Substitutions in a nanobody against a Crp/Fnr family regulator

A tryptophan closes the target chain, offering a broad aromatic ring beside a hydrophobic strand and a cluster of glutamates. The target is a Crp/Fnr family transcriptional regulator from Bacteroidota, possibly a single domain of it. All structures and binding effects here come from prediction, with none measured at the bench.

Target: MNTSEFLKQMNSYYPLSEETISAIMAICSEEHYQKNELLLESGSMARYYYFIQSGLIGYYTTDEEGSSIYKIFFEEHSFVASTSAIIKNEPSDFNIIALEDCSVIKYPVKAFRELLEKYHDLALFHIRYLEKTGW

Starting nanobody: EVQLVESGGGLVQAGGSLRLSCAASGFTVSKYNMYWYRQAPGKEREWVAAITSSGKTHYADSVKGRFTISRDNSKNTVYLQMNSLKPEDTAVYYCNVKDRDGGDDYKSYWGQGTQVTVSS

Folding the sequences together gives this model.
Amino acid sequence: MNTSEFLKQMNSYYPLSEETISAIMAICSEEHYQKNELLLESGSMARYYYFIQSGLIGYYTTDEEGSSIYKIFFEEHSFVASTSAIIKNEPSDFNIIALEDCSVIKYPVKAFRELLEKYHDLALFHIRYLEKTGW
Amino acid sequence: EVQLVESGGGLVQAGGSLRLSCAASGFTVSKYNMYWYRQAPGKEREWVAAITSSGKTHYADSVKGRFTISRDNSKNTVYLQMNSLKPEDTAVYYCNVKDRDGGDDYKSYWGQGTQVTVSS
């Protein structure tokens, strides 16, 4: 599992110690999704964060007629999640889908929250991640 | 201030072509994913095409092979080349950008739209 871009992107938000990096890597796994495979289905609880190692991921909803309405796309080296569902502890209002064959790093929300209680630098990373916009 | 101004719409015969432009200001188009949407009368706004910051392109199934999204970074402008137009393509076309790299708490910025009407 190549984690160099994942760690580069994490450190770009806030510098992490080697101890913190080891703890994060212990809860991460690599997963592959084929084009058109769902990472998260609308109506499900969001239990994971994802980092795109390769590929393209999108968020979409379905209208009353069954058509997919795409909201936003993310390319490799982006973090993706239904953060609204995670924060509210509610089912996700949208789907997360692979628009190409994708390789991701995936880590559980629950385990990540436990690490946030232990590692101050990780907590600062998470704060900056949640506050960052593109402007 | 983020602004998007679409142009290039009009009336065209079925089988014809149009090129839409979206002039952007207040941000650099090459740093963000840029989107085209359209809205036909009585329908919800639907996604048509996207170009990512890295230059990858994606299209709705209904327009694949007929429409091409592109950008000119020197003019900070995004284009939609529409070929083999059908009456079903009649809609107001909107340019769009979103201000967030991840998650789902983002703000969308829309242009005023440009009308495309395809006569049979």

Numbering runs sequentially along each chain, without an antibody scheme. At the start, the binder's V2, F27, Y32 and several CDR3 residues surround target W135, its Y35 and W47 lie along the strand bearing target F73, and its CDR2 faces the glutamates. This design is the first running best.

Round 1. Is the variant with S54V in CDR2 and R100N in CDR3 a stronger binder?

Result: No, it is predicted to be weaker. Binder S54 hydrogen-bonds to target E75, and binder R100 to the backbone of target Y129, L130 and K132. Valine lacks the hydroxyl and asparagine the reach, so either could be responsible. The variant has no reliable pose to examine.

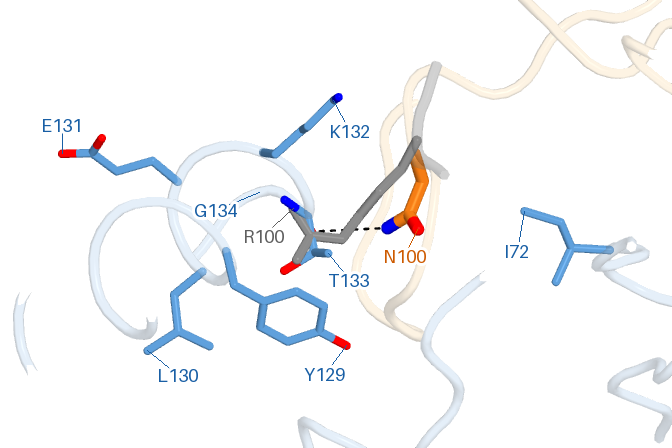
R100N near target Y129, L130 and K132, with the old side chain gray, the new one orange and target residues blue. Dashes in these pictures mark polar contacts in a single prediction; a bond that most other predictions lack is treated as absent in the text.

Round 2. Does Y106F in CDR3 gain or lose affinity?

Result: It loses predicted affinity. Binder Y106 rests against target K71 and I72, which phenylalanine could seemingly do too. The variant's placement is uncertain, and the contacts do not explain the loss.

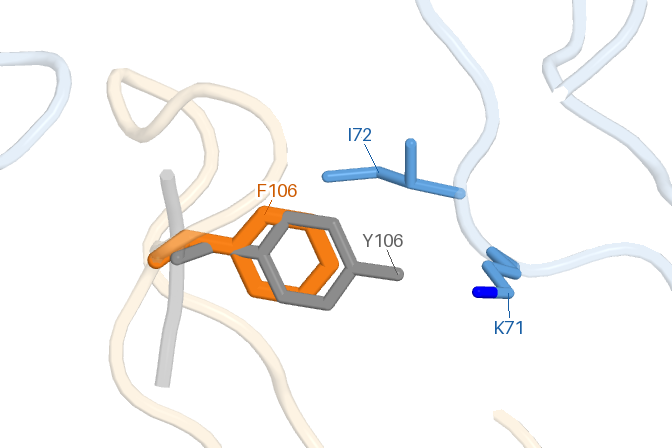
Y106F beside target K71 and I72.

Round 3. With K56R in CDR2 and Y109W in CDR3, is the binder tighter or looser than the running best?

Result: Tighter, by prediction, and both substitutions carry forward. Binder K56 forms salt bridges with target E76 and E100, while arginine, with its broader charged group, also reaches E75. Binder W109 leans on target W135 as the tyrosine did, using a larger ring. Either change could supply the gain.

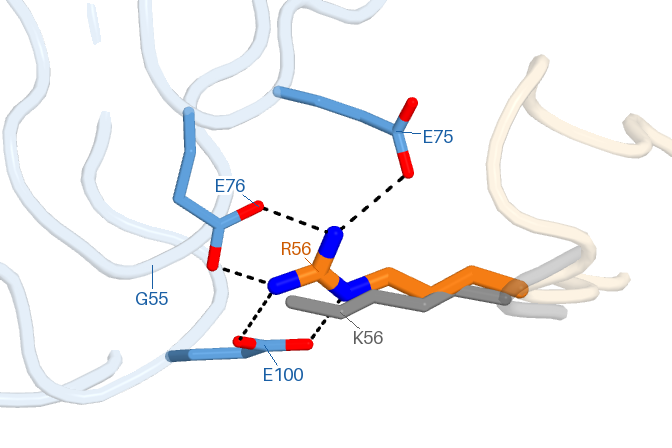
K56R among target E75, E76 and E100.

Round 4. Are H58F in CDR2 and D104L in CDR3 going to make binding worse?

Result: Yes, worse in the prediction. Binder F58 keeps the histidine's contact with target L56 and adds F73. However, L104 trades the aspartate's hydrogen bonds to target T83 and S84 for packing on I87, and binder R56 loses target E75 and E76. The extra hydrophobic contact apparently fails to repay these polar losses.

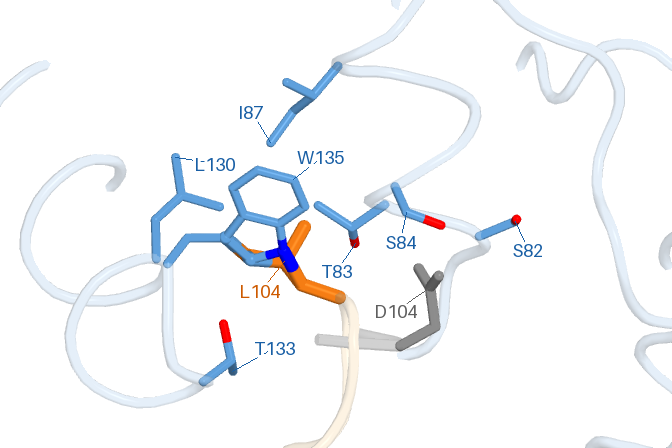
D104L near target T83, S84 and I87.

Round 5. Up, down or flat: how do S54D in CDR2 and W109Y in CDR3 affect binding?

Result: Predicted binding goes far down, with no dependable pose. Binder W109 reverts to the smaller ring that met target W135 at the start. Aspartate puts a negative charge where binder S54 hydrogen-bonds to target E75, making repulsion a plausible, though not isolated, cause.

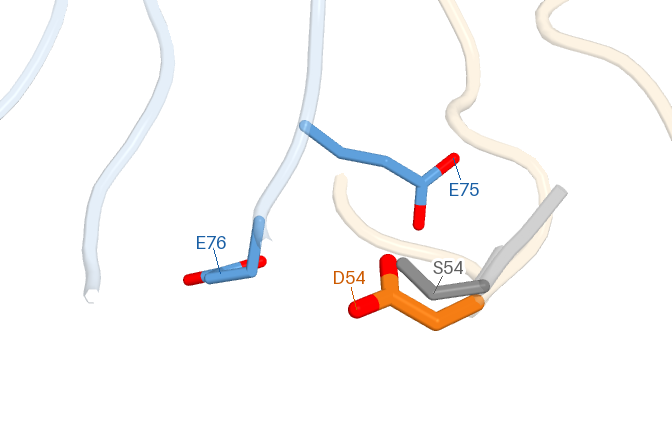
S54D beside target E75 and E76.

Round 6. Could R56S in CDR2 cost the binder some grip?

Result: Yes, the predicted grip loosens greatly, and the binder cannot be placed with confidence. Serine is short and neutral, so it cannot replace the salt bridges from binder R56 to target E75, E76 and E100. This lone substitution suggests that the acidic cluster needs a positive partner.

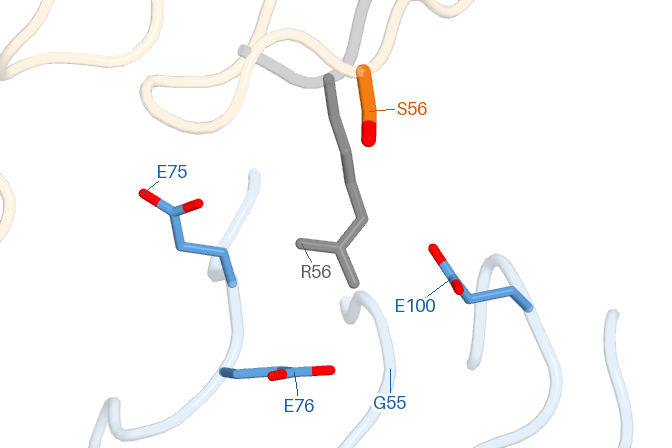
R56S facing target E75, E76 and E100.

Round 7. Do Y35V in CDR1 and G102I in CDR3 make a stronger binder?

Result: No, a far weaker one is predicted, without a trustworthy pose. Binder Y35 covers target I72 and F73 and hydrogen-bonds to the F73 backbone, beyond what valine can do. Binder G102 bonds through its backbone to target Y59, F79 and A81, a close approach that isoleucine may obstruct.

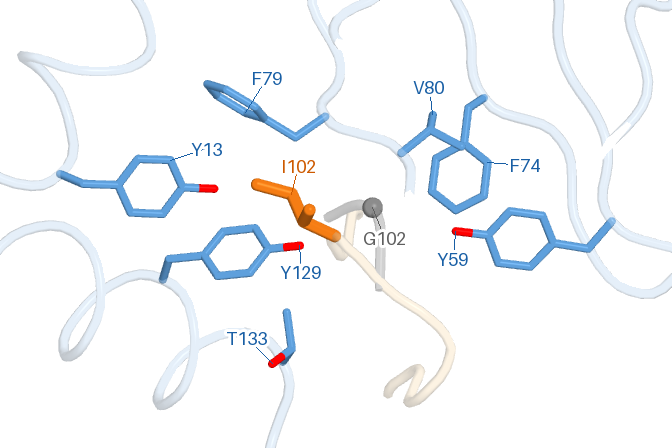
G102I near target Y59 and F79.

Round 8. Is affinity gained or lost with T52S in CDR2 and R100Y in CDR3?

Result: Much of the predicted affinity is lost, and the pose is unresolved. Binder T52 packs and hydrogen-bonds with target E75, and serine keeps its hydroxyl but drops its methyl. Binder R100 only grazes target Y13 and K132 in the running best, so lost contacts hardly explain so large a fall.

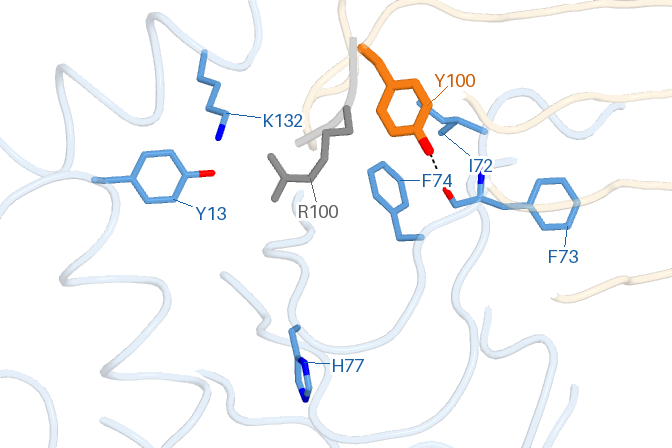
R100Y near target Y13 and K132.

Round 9. Do T52I in CDR2 and G102L in CDR3 give a tighter or a looser binder?

Result: Far looser, according to the prediction, with no convincing pose. Isoleucine removes the hydroxyl that binder T52 offers target E75. Leucine, like the isoleucine in round 7, may crowd the backbone bonds of binder G102, although neither round changes that glycine alone.

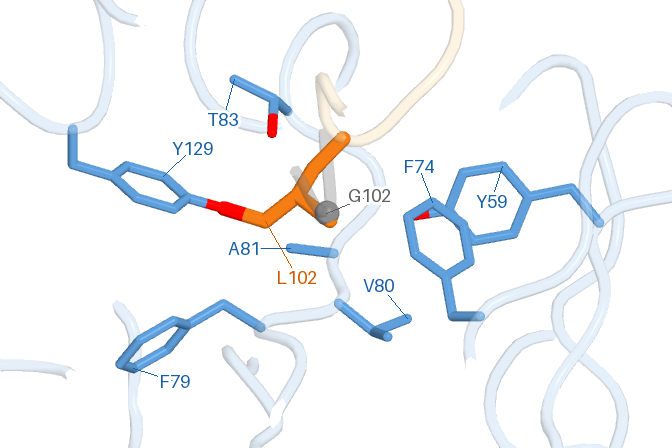
G102L near target Y59, F79 and A81.

Round 10. Is the variant with H58N in CDR2 going to bind worse?

Result: No, it is predicted to bind better and becomes the running best. Binder H58 touches target L56, whereas the smaller asparagine settles against F73. Binder D104 adds packing on target T83, but binder Y32 and W109 slip off target W135. These mixed changes leave the reason for the gain unclear.

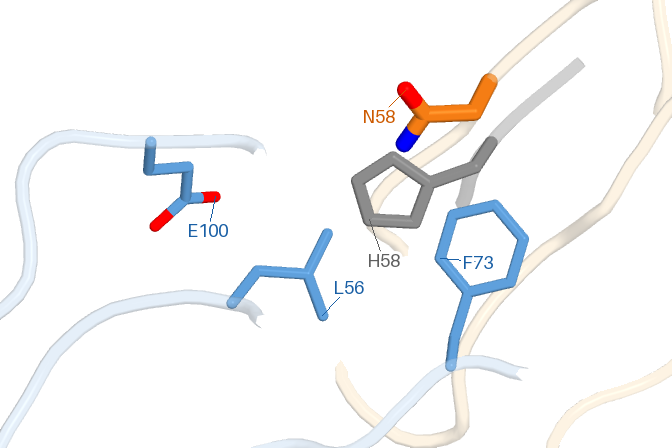
H58N near target L56 and F73.

Round 11. Does binding go up, go down or stay flat with D99N and D104G, both in CDR3?

Result: Predicted binding goes far up, and the pair carries forward. Binder D99 has no stable contact, while neutral N99 packs against target G134 and W135. G104 gives up the aspartate's hydrogen bonds, merely brushing target T83 and L130. The pose shifts, and binder V2, F27 and Y32 close around target W135. Glycine may let the loop rearrange in a way that leucine in round 4 does not, but the two substitutions cannot be credited separately.

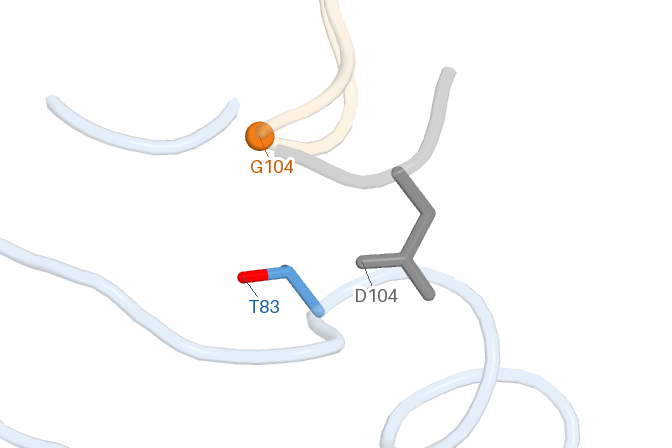
D104G near target T83, with the two designs overlaid.

Round 12. Could R56S in CDR2 with Y106L in CDR3 loosen the grip?

Result: Yes, the modelled grip is far looser. Binder R56 loses its salt bridges, and binder Y106 its packing on target I72 and F74. In a different pose, S56 just reaches target E41 and L106 lies against target D93. Round 6 suggests that the serine alone could account for this.

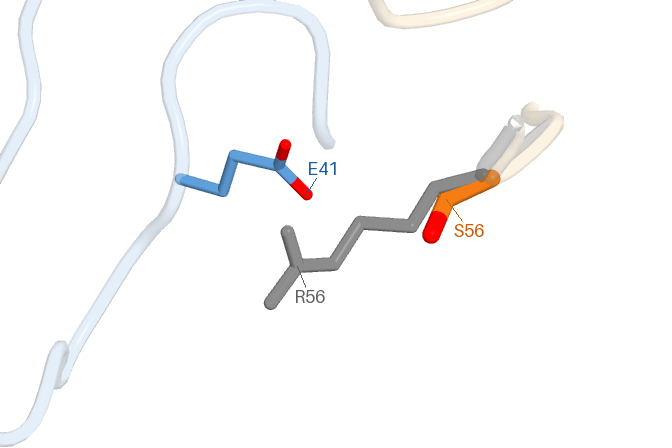
R56S near target E41, with the two designs overlaid.

Round 13. Is the variant with S53D in CDR2 a stronger binder?

Result: No, it is expected to be far weaker. Binder S53 makes only glancing contact with target E75, but aspartate brings a like charge close to it. Binder R56 loses its bridge to that glutamate, and framework contacts with target S67 and I69 disappear. Repulsion is the likely cause.

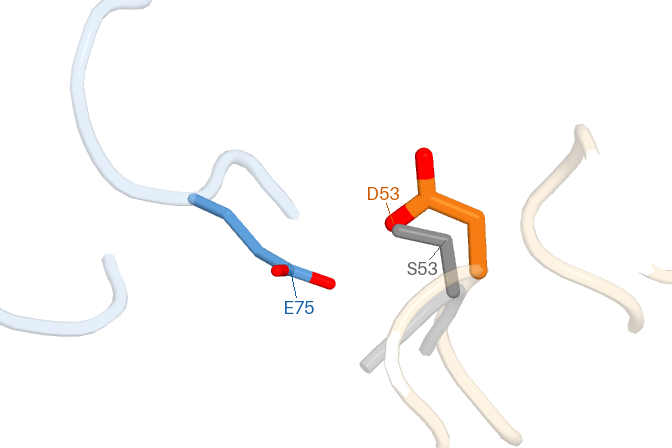
S53D beside target E75.

Round 14. Does the binder gain or lose affinity with S54Y in CDR2 and V97P in CDR3?

Result: It suffers a large predicted loss. Binder Y54 gives up the serine's side-chain bond to target E75 but keeps the backbone bond, packs on E75 and E76, and bonds to target H77. Proline drops the contact of binder V97 with target W135, and as the pose shifts, binder V2, F27 and Y32 leave it too. Uncovering that ring probably outweighs the new contacts.

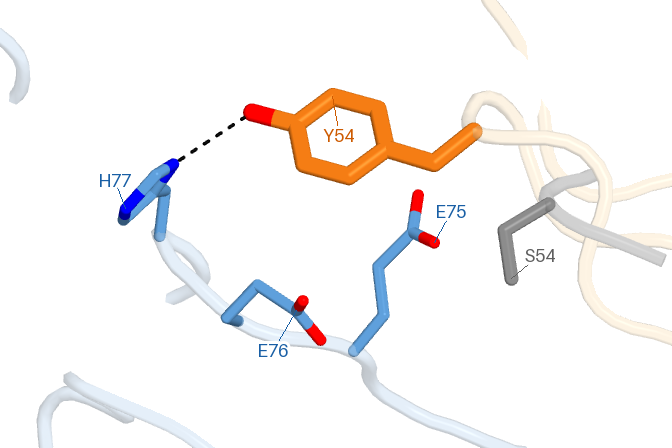
S54Y near target E75, E76 and H77.

Round 15. Relative to the running best, is R56N in CDR2 tighter or looser?

Result: Far looser in the model, which finds no credible pose. Asparagine can hydrogen-bond but lacks the length and charge with which binder R56 crosses target L56 and pairs with the glutamates. As with serine, polarity alone seems insufficient.

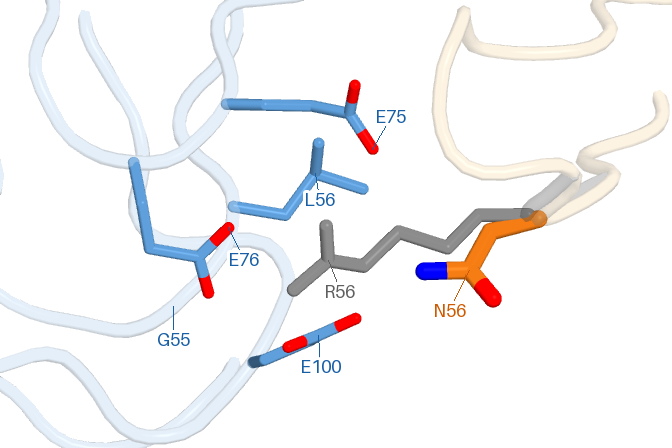
R56N overlaid on the earlier pose near target L56, E75, E76 and E100.

Round 16. Will F27L in CDR1 and R100M in CDR3 make binding worse?

Result: Yes, far worse by prediction. Binder F27 lies against target W135, whereas leucine finds no lasting partner. Binder R100 now bonds to the backbone of target Y129 and G134, while methionine moves to target I72 and F74. The pose shifts and binder V2, Y32 and V97 also release target W135, suggesting that these contacts support one another.

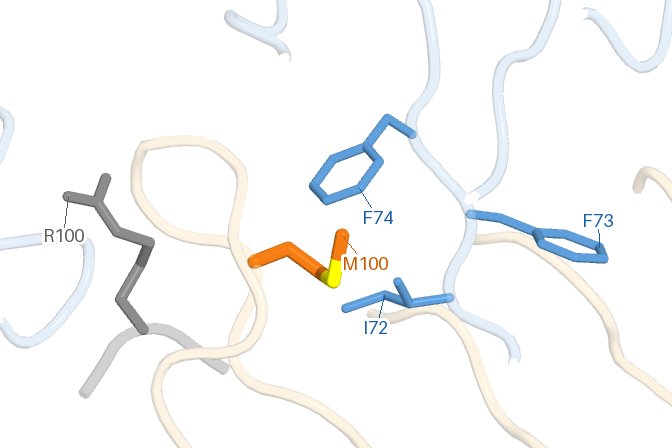
R100M near target I72 and F74, with the two designs overlaid.

Round 17. Up, down or flat: what do N33Y in CDR1 and D105K in CDR3 do to binding?

Result: Far down in the prediction, with the pose left in doubt. Binder N33 hydrogen-bonds to the backbone of target F73, where tyrosine may be too bulky. Binder D105 scarcely meets target S84, though reversing its charge could disturb the loop.

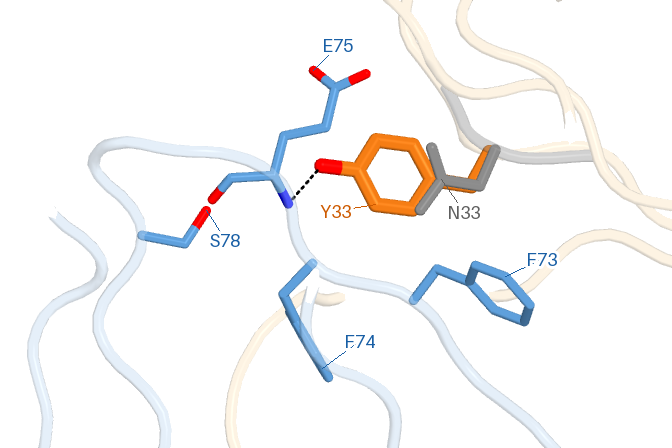
N33Y near target F73, F74 and E75.

The best design overall comes from round 11 and carries K56R, H58N, D99N, D104G and Y109W. It is predicted to bind far better than the start, with a confidently modelled interface.

Final nanobody: EVQLVESGGGLVQAGGSLRLSCAASGFTVSKYNMYWYRQAPGKEREWVAAITSSGRTNYADSVKGRFTISRDNSKNTVYLQMNSLKPEDTAVYYCNVKNRDGGGDYKSWWGQGTQVTVSS

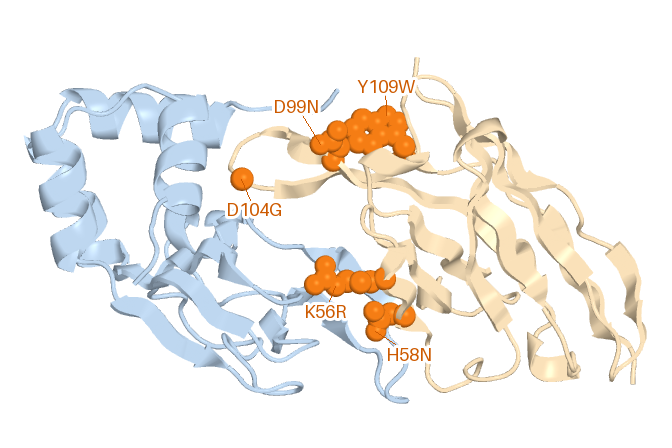
The final complex, with the target pale blue, the binder pale orange and side chains that differ from the start as orange spheres.

What does this target want from a binder? At its acidic cluster, the predictions favor a long, positive side chain, binder R56, supported by the small hydroxyl-bearing T52 and S54. They disfavor short neutral residues at binder position 56 and negative charge near target E75, most clearly at binder position 53.

Along the strand around target F73, they favor aromatic packing from binder Y35, W47 and Y106, backbone hydrogen bonds from N33 and Y35, and a compact asparagine at 58. Around target W135, they favor a largely hydrophobic enclosure of binder V2, F27, Y32, V97 and W109, joined by neutral N99, with binder R100 holding the nearby target backbone.

Glycine is favored at binder positions 102 and 104, where variants with bulky hydrophobic residues fare worse, though always alongside another substitution. Extra contacts are best avoided if they cost the salt bridges or uncover the target's tryptophan.